Nanobody variants against an EthD domain-containing protein

The target, an EthD domain-containing protein from Pseudomonadota: MIKLIIAIKRKSNFTQEEFREYLSTTHAKLVRECPASQKFVRKYVQSYTLPIGIDGRQLDTSSQGFDAASELWFDTTEDMRSFFFNPDYLANVRPDESKFSDMEHCVFFVTEERQII

The starting binder, a nanobody: EVQLLESGGGEVQPGGSLRLSCAASGFAVNTYVLSWYRQAPGKQREWVSVILTDGDTGYAESVKGRFTISRDNAKNTLYLQMSSLRAEDTAVYYCTSFEISPGLYFTIKEYWGQGTLVTVKP

Folding the sequences together gives this model.
């Protein structure tokens, strides 16, 4: 089981609220309904950045940062590749990503999850 | 600087064939993921085909069996061979490249050509 983590920067023409609404409704629907997702994605979670530090302080939201993290679970790295380059994904999901995200400033990394608690 | 330049568009009869070319500079065509997109008048841009760095290919259902994506590493050029053309294939065709930055933490950068018009006569 592997997990892809995507740290997402919203497009500059979206407010945080517009971005959260679009990603969690419009884009999430495209992902959920994509046949490639049903075949290859085992779990999909969106986490939205809060302006709160680990000490509980309110932080300045005007600073550089990511607006959300998307996490996708796959059985294998081959399944992850098959998902992202699947015709249904490329036709219906991939084109939507540039509407709400600043792709050049998103960061992707592939992980192996170990549950500690 | 990455640049992509499409050519080979034109007018063709239904059932005809056409070959699009995309000359690349600033990168080697076998090092990025390359795609064709198209946009018909008044419609949203749609994905047509992809070729991965290892040579695997994918096609939209509407073009599968009629279009073939390929690349020539020596000429640094991406191709789209189109056959059995239909009126609904009329569009501006765009070449795109998809840079995945090297490293464990990667970003994705997308480059687009200016497009080449394909017109299939009714």

The site on the target has a helical part, which includes R81, F85, P87, L90, A91, R94, M103 and E104, and a strand running from V107 to V110. The nanobody meets the helical part with its three binding loops (CDR1, CDR2 and CDR3) and framework residue W47, while CDR3 also lies along the strand. Residues are numbered sequentially along each chain, not by an antibody scheme.

All structures and binding effects here are computed predictions, not measurements. Each trial makes one or more swaps in the baseline, the best design so far.

1. What does F106Q in CDR3 do? Result: It comes out ahead in the prediction and joins the baseline. Both residues rest against target F108 and form a backbone hydrogen bond with it. Elsewhere, binder E110 gains contact with target M103. A neutral, polar amide may suit this spot beside the strand better than an aromatic ring, though the local contacts do not show why.

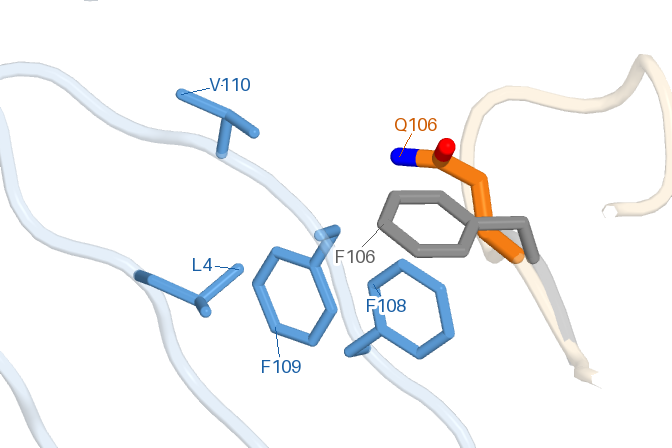
F106Q beside target L4, F108, F109 and V110, with the old side chain in gray, the new one in orange and target residues in blue. Here and below, any dashes link polar atoms that lie close in one sampled model; the text counts only contacts that most of the models share.

2. How does K109Y in CDR3 compare with the baseline? Result: The two come out about level, and K109 stays. Tyrosine lies against target E104 as lysine does, and binder T107 gains a hydrogen bond to the backbone of target C106. A positive charge seems dispensable here, unless the new bond offsets its loss.

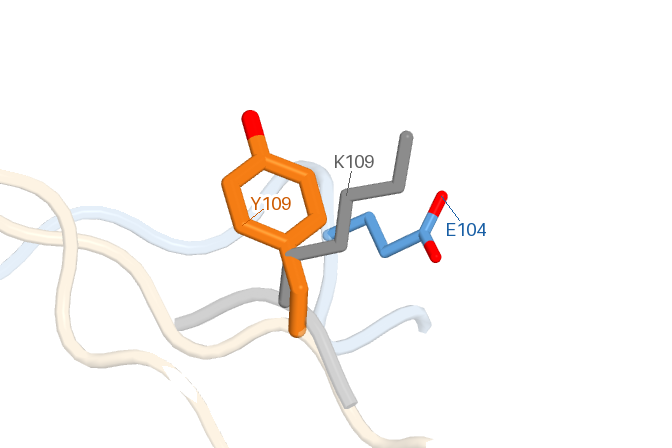
K109Y beside target E104.

3. What happens with V50W in CDR2? Result: The prediction puts it behind, so V50 stays. Valine touches target L90, while tryptophan reaches both L90 and F85, and binder E110 loses its contact with target M103. The large, rigid ring may crowd this hydrophobic patch even as it covers more of it.

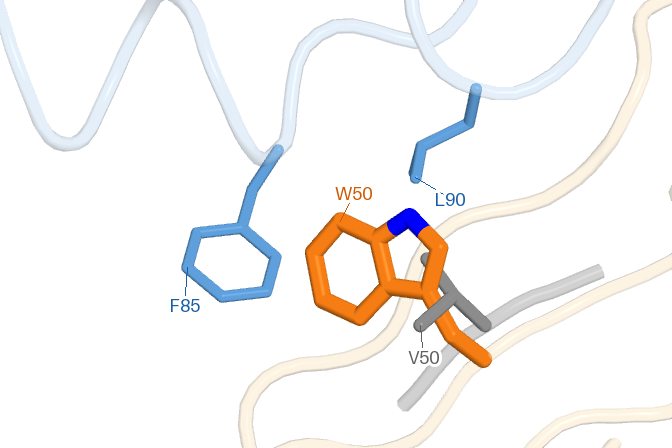
V50W with target F85 and L90.

4. What do Q106L and T107F do together in CDR3? Result: The pair comes out behind and is dropped. Leucine keeps glutamine's backbone hydrogen bond and packing with target F108. At binder position 107, threonine only grazes target E104, C106, V107 and F108, and phenylalanine only grazes C106 and F108. Binder E110 also parts from target M103. Both swaps add hydrophobic surface without gaining firm contact, which may be the cost, but neither can be blamed alone.

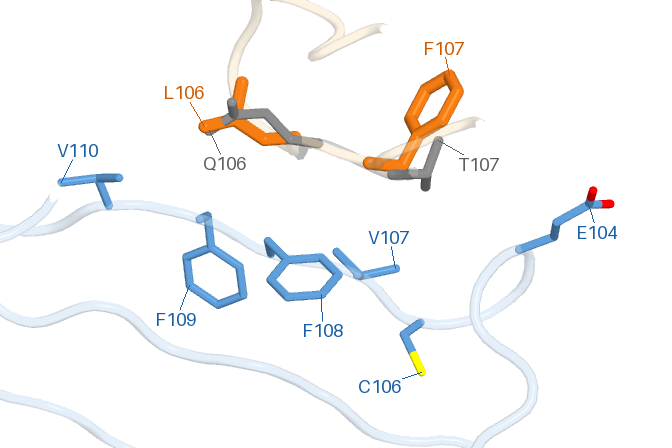
Q106L and T107F near target E104 and C106 through V110.

5. How does D56E in CDR2 fare? Result: It is about level in the prediction, and D56 remains. Either acid forms a salt bridge with target R81, so the extra length appears tolerated. The contact between binder E110 and target M103 disappears here too, which suggests that it matters little.

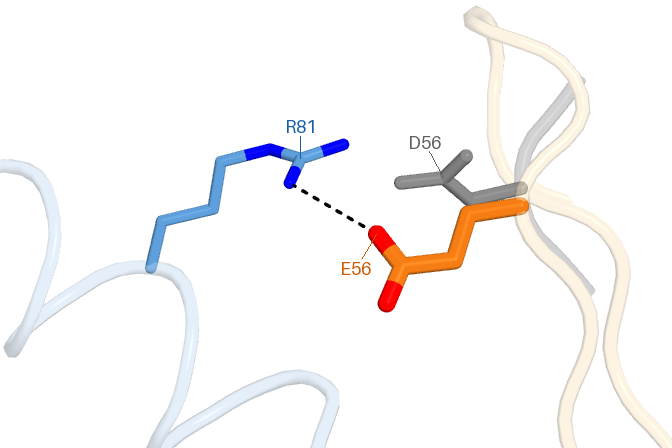
D56E beside target R81.

6. What is the effect of F98E in CDR3? Result: This variant comes out ahead in the prediction and becomes the baseline. Before the swap, phenylalanine leans on target F85. Glutamate instead forms a salt bridge with target R94, while binder E110 loses contact with target M103. Pairing an acid with the positively charged arginine is probably worth more than the aromatic contact it replaces.

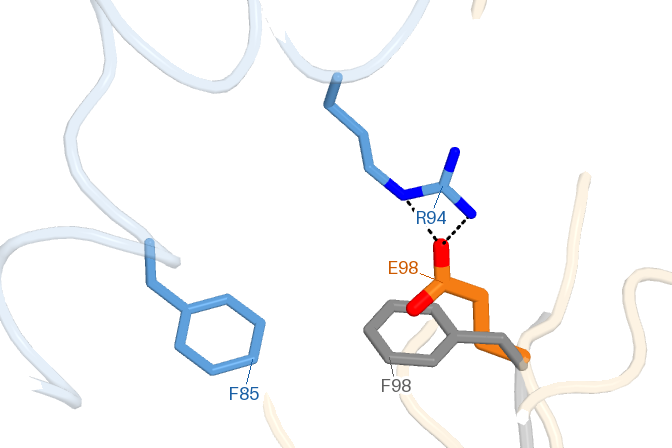
F98E with target F85 and R94.

7. What follows from T107L in CDR3? Result: The design comes out behind, and T107 is kept. Both side chains sit against target V107, so the contacts do not explain the difference. Threonine is small, polar and branched close to the backbone, which may better suit an extended stretch of loop beside a strand.

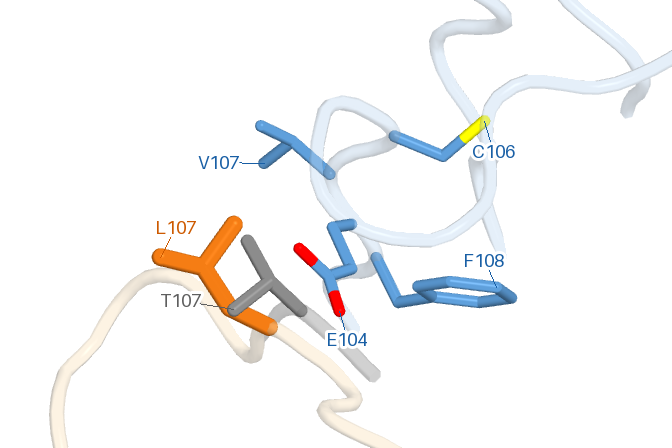
T107L near target E104, C106, V107 and F108.

8. What does Y59F in CDR2 change? Result: The prediction is about even, so Y59 stays. With or without its hydroxyl, the ring only brushes target P87, as fits a position at the rim of the interface. Binder T107 loses its contact with target V107 at no evident cost.

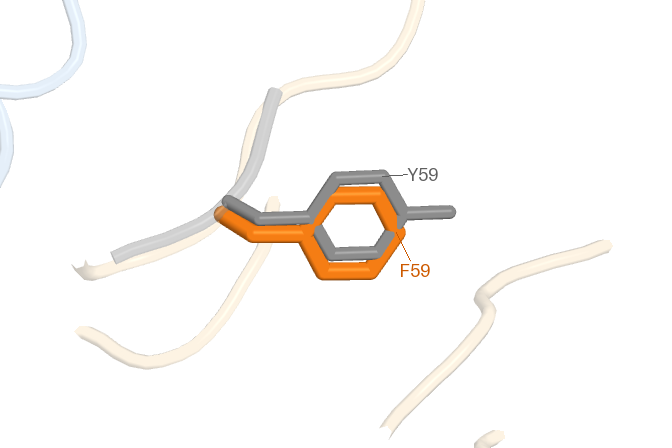
Y59F, with no target residue close enough to be drawn.

9. Where does Q106K in CDR3 leave the design? Result: It comes out far behind in the prediction, and Q106 stays. Lysine retains the backbone hydrogen bond and packing with target F108, and binder I108 even gains a backbone hydrogen bond with target E104. These contacts do not account for so large a drop. One possibility is that a positive charge is costly beside the target's hydrophobic strand residues, where a neutral amide is accepted.

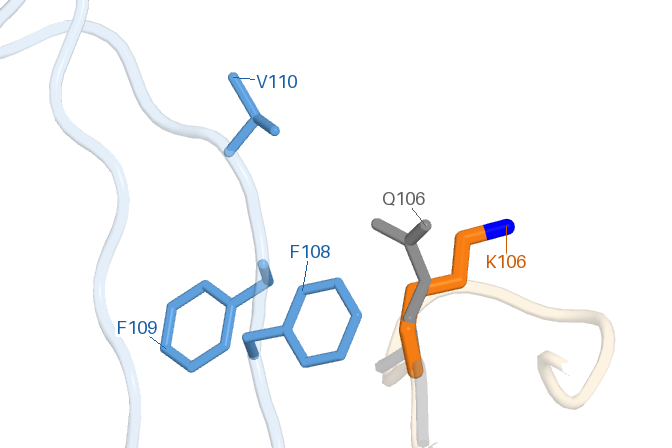
Q106K beside target F108, F109 and V110.

10. How do V33I in CDR1 and Y105T in CDR3 fare together? Result: They come out ahead, and both enter the baseline. Isoleucine keeps valine's contact with target F85. Tyrosine touches target V107 and F109, whereas threonine touches only V107. The larger isoleucine may fit more snugly, or threonine may sit more easily along the strand, but the gain cannot be assigned to either swap.

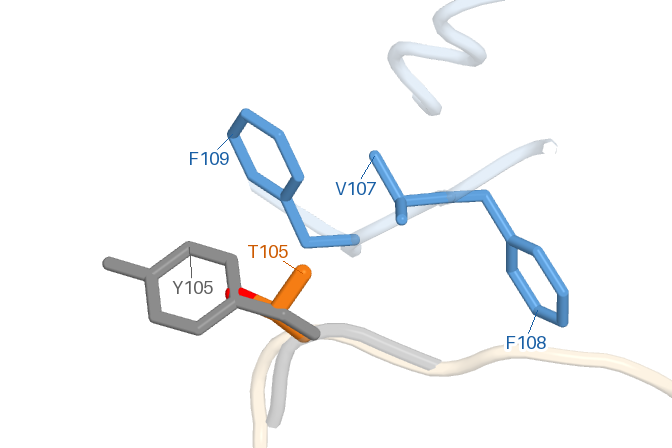
Y105T with target V107, F108 and F109.

11. What happens with E110Q in CDR3? Result: Variant and baseline come out about level, and E110 is retained. Glutamate's salt bridge with target R94 gives way to a glancing contact from the neutral glutamine. Binder E98 also pairs with that arginine, which may make a second acid unnecessary.

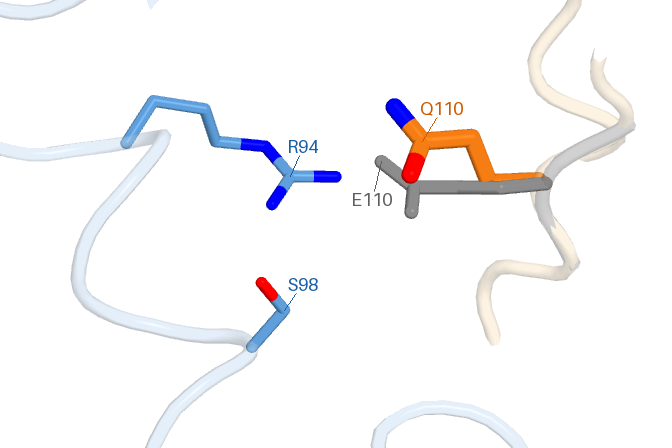
E110Q near target R94 and S98.

12. What is the effect of T105Y with I108Q, both in CDR3? Result: The prediction places the pair far behind, and neither is kept. The restored tyrosine touches target F109 in place of threonine's contact with target V107. At binder position 108, isoleucine's packing against target F108 is lost, and glutamine instead meets target M103 and forms a backbone hydrogen bond with target E104. Giving up hydrophobic contact with the aromatic ring is a plausible cost, though the tyrosine may contribute too.

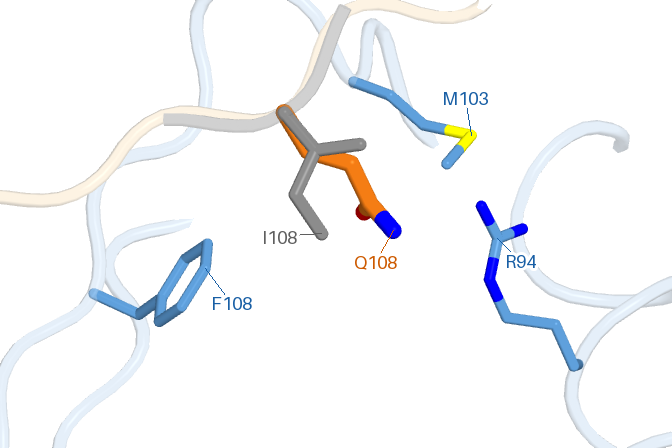
I108Q among target R94, M103 and F108.

13. What do L52Y and D56R do together in CDR2? Result: They come out behind, leaving the baseline unchanged. Tyrosine contacts target F85 as leucine does. Arginine also reaches F85, but replaces the salt bridge to target R81 with two positive charges close together. Binder I33 and V50 lose their respective contacts with target F85 and L90, while binder T107 gains hydrogen bonds to the backbone of target E104 and C106. Charge repulsion, disturbed packing or both could be responsible.

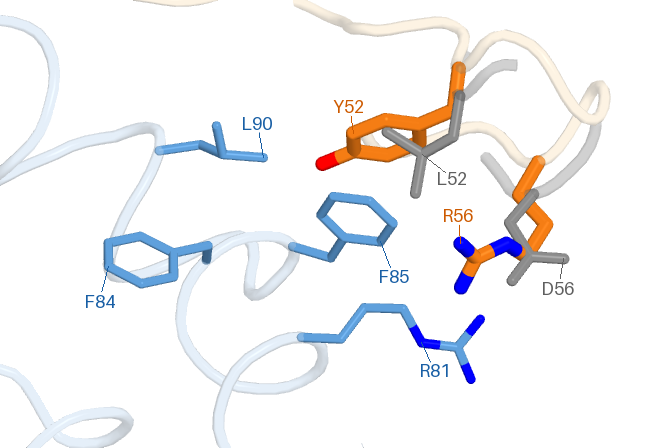
L52Y and D56R with target R81, F84, F85 and L90.

14. How does V50L in CDR2 compare? Result: It comes out roughly level, so V50 remains. Leucine keeps valine's contact with target L90 and adds one with target F85. Tryptophan reaches the same residues in trial 3 yet falls behind, which suggests room for a modest increase in size but not for a bulky ring.

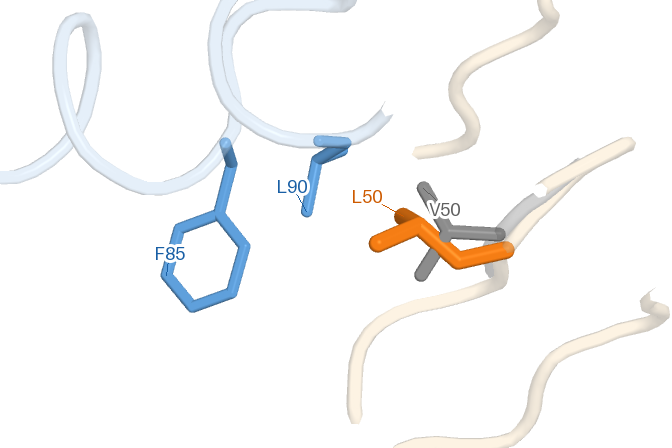
V50L beside target F85 and L90.

15. What follows from E98Y with L104F in CDR3? Result: This combination comes out behind in the prediction and is set aside. Tyrosine lies against target R94 and hydrogen bonds to it, replacing glutamate's salt bridge. At binder position 104, both leucine and phenylalanine only skim target F108 and F109. The lost charge pair is the likelier cause, in line with trial 6, but the two swaps are not separated.

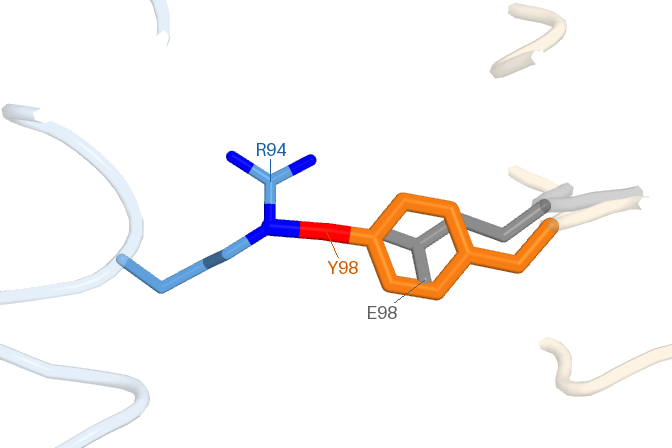
E98Y beside target R94.

16. What does L52Y in CDR2 do on its own? Result: It comes out behind, and L52 stays. Either residue touches target F85, but with tyrosine, binder V50 loses contact with target L90, while binder T107 gains hydrogen bonds to the backbone of target E104 and C106. The larger ring may shift how the nanobody sits on the helical patch. Since this swap is a setback by itself, trial 13 does not establish a separate cost for D56R.

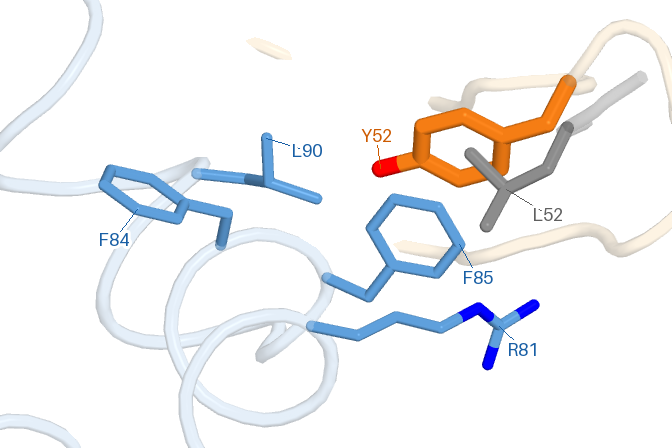
L52Y with target R81, F84, F85 and L90.

The best design overall is the baseline from trial 10, carrying V33I, F98E, Y105T and F106Q. It comes out far ahead of the start in the prediction, and its interface is modelled with confidence.

Its sequence: EVQLLESGGGEVQPGGSLRLSCAASGFAVNTYILSWYRQAPGKQREWVSVILTDGDTGYAESVKGRFTISRDNAKNTLYLQMSSLRAEDTAVYYCTSEEISPGLTQTIKEYWGQGTLVTVKP

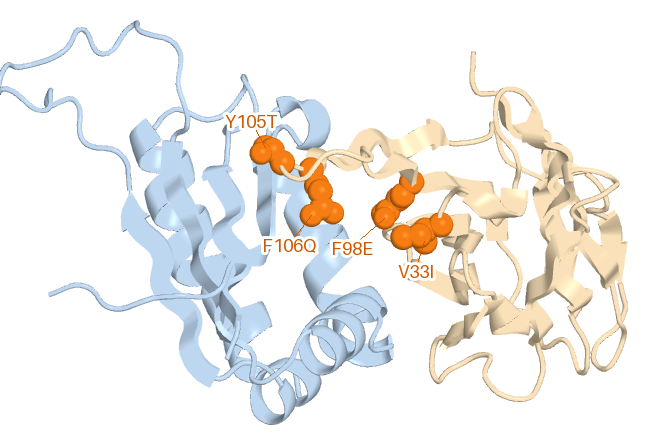
The whole final complex, with the target in pale blue, the binder in pale orange and the side chains that differ from the start as orange spheres.

On the helical part of this target, the predictions favor moderately sized aliphatic side chains: binder I33 and L52 against target F85, and valine or leucine at binder position 50 against target L90. They also favor an acid at binder position 98, facing target R94. Target R81 pairs with binder D54 and with either acid at position 56, and binder W47 covers target P87, L90 and A91, though W47 and D54 are never varied.

Along the strand, the predictions favor neutral, polar Q106 in the binder, with its backbone bonded to target F108, and binder T107 beside target V107. Binder T105 against V107 and hydrophobic I108 against the target's F108 ring belong to the favored arrangement too, although their evidence comes from paired swaps. Binder positions 59, 109 and 110 tolerate the swaps tried.

The predictions argue against tryptophan at binder position 50, tyrosine at 52 and leucine at 107, and most strongly against lysine at 106 and the combination of T105Y with I108Q. They appear to favor a good match of size and charge over simply adding contacts.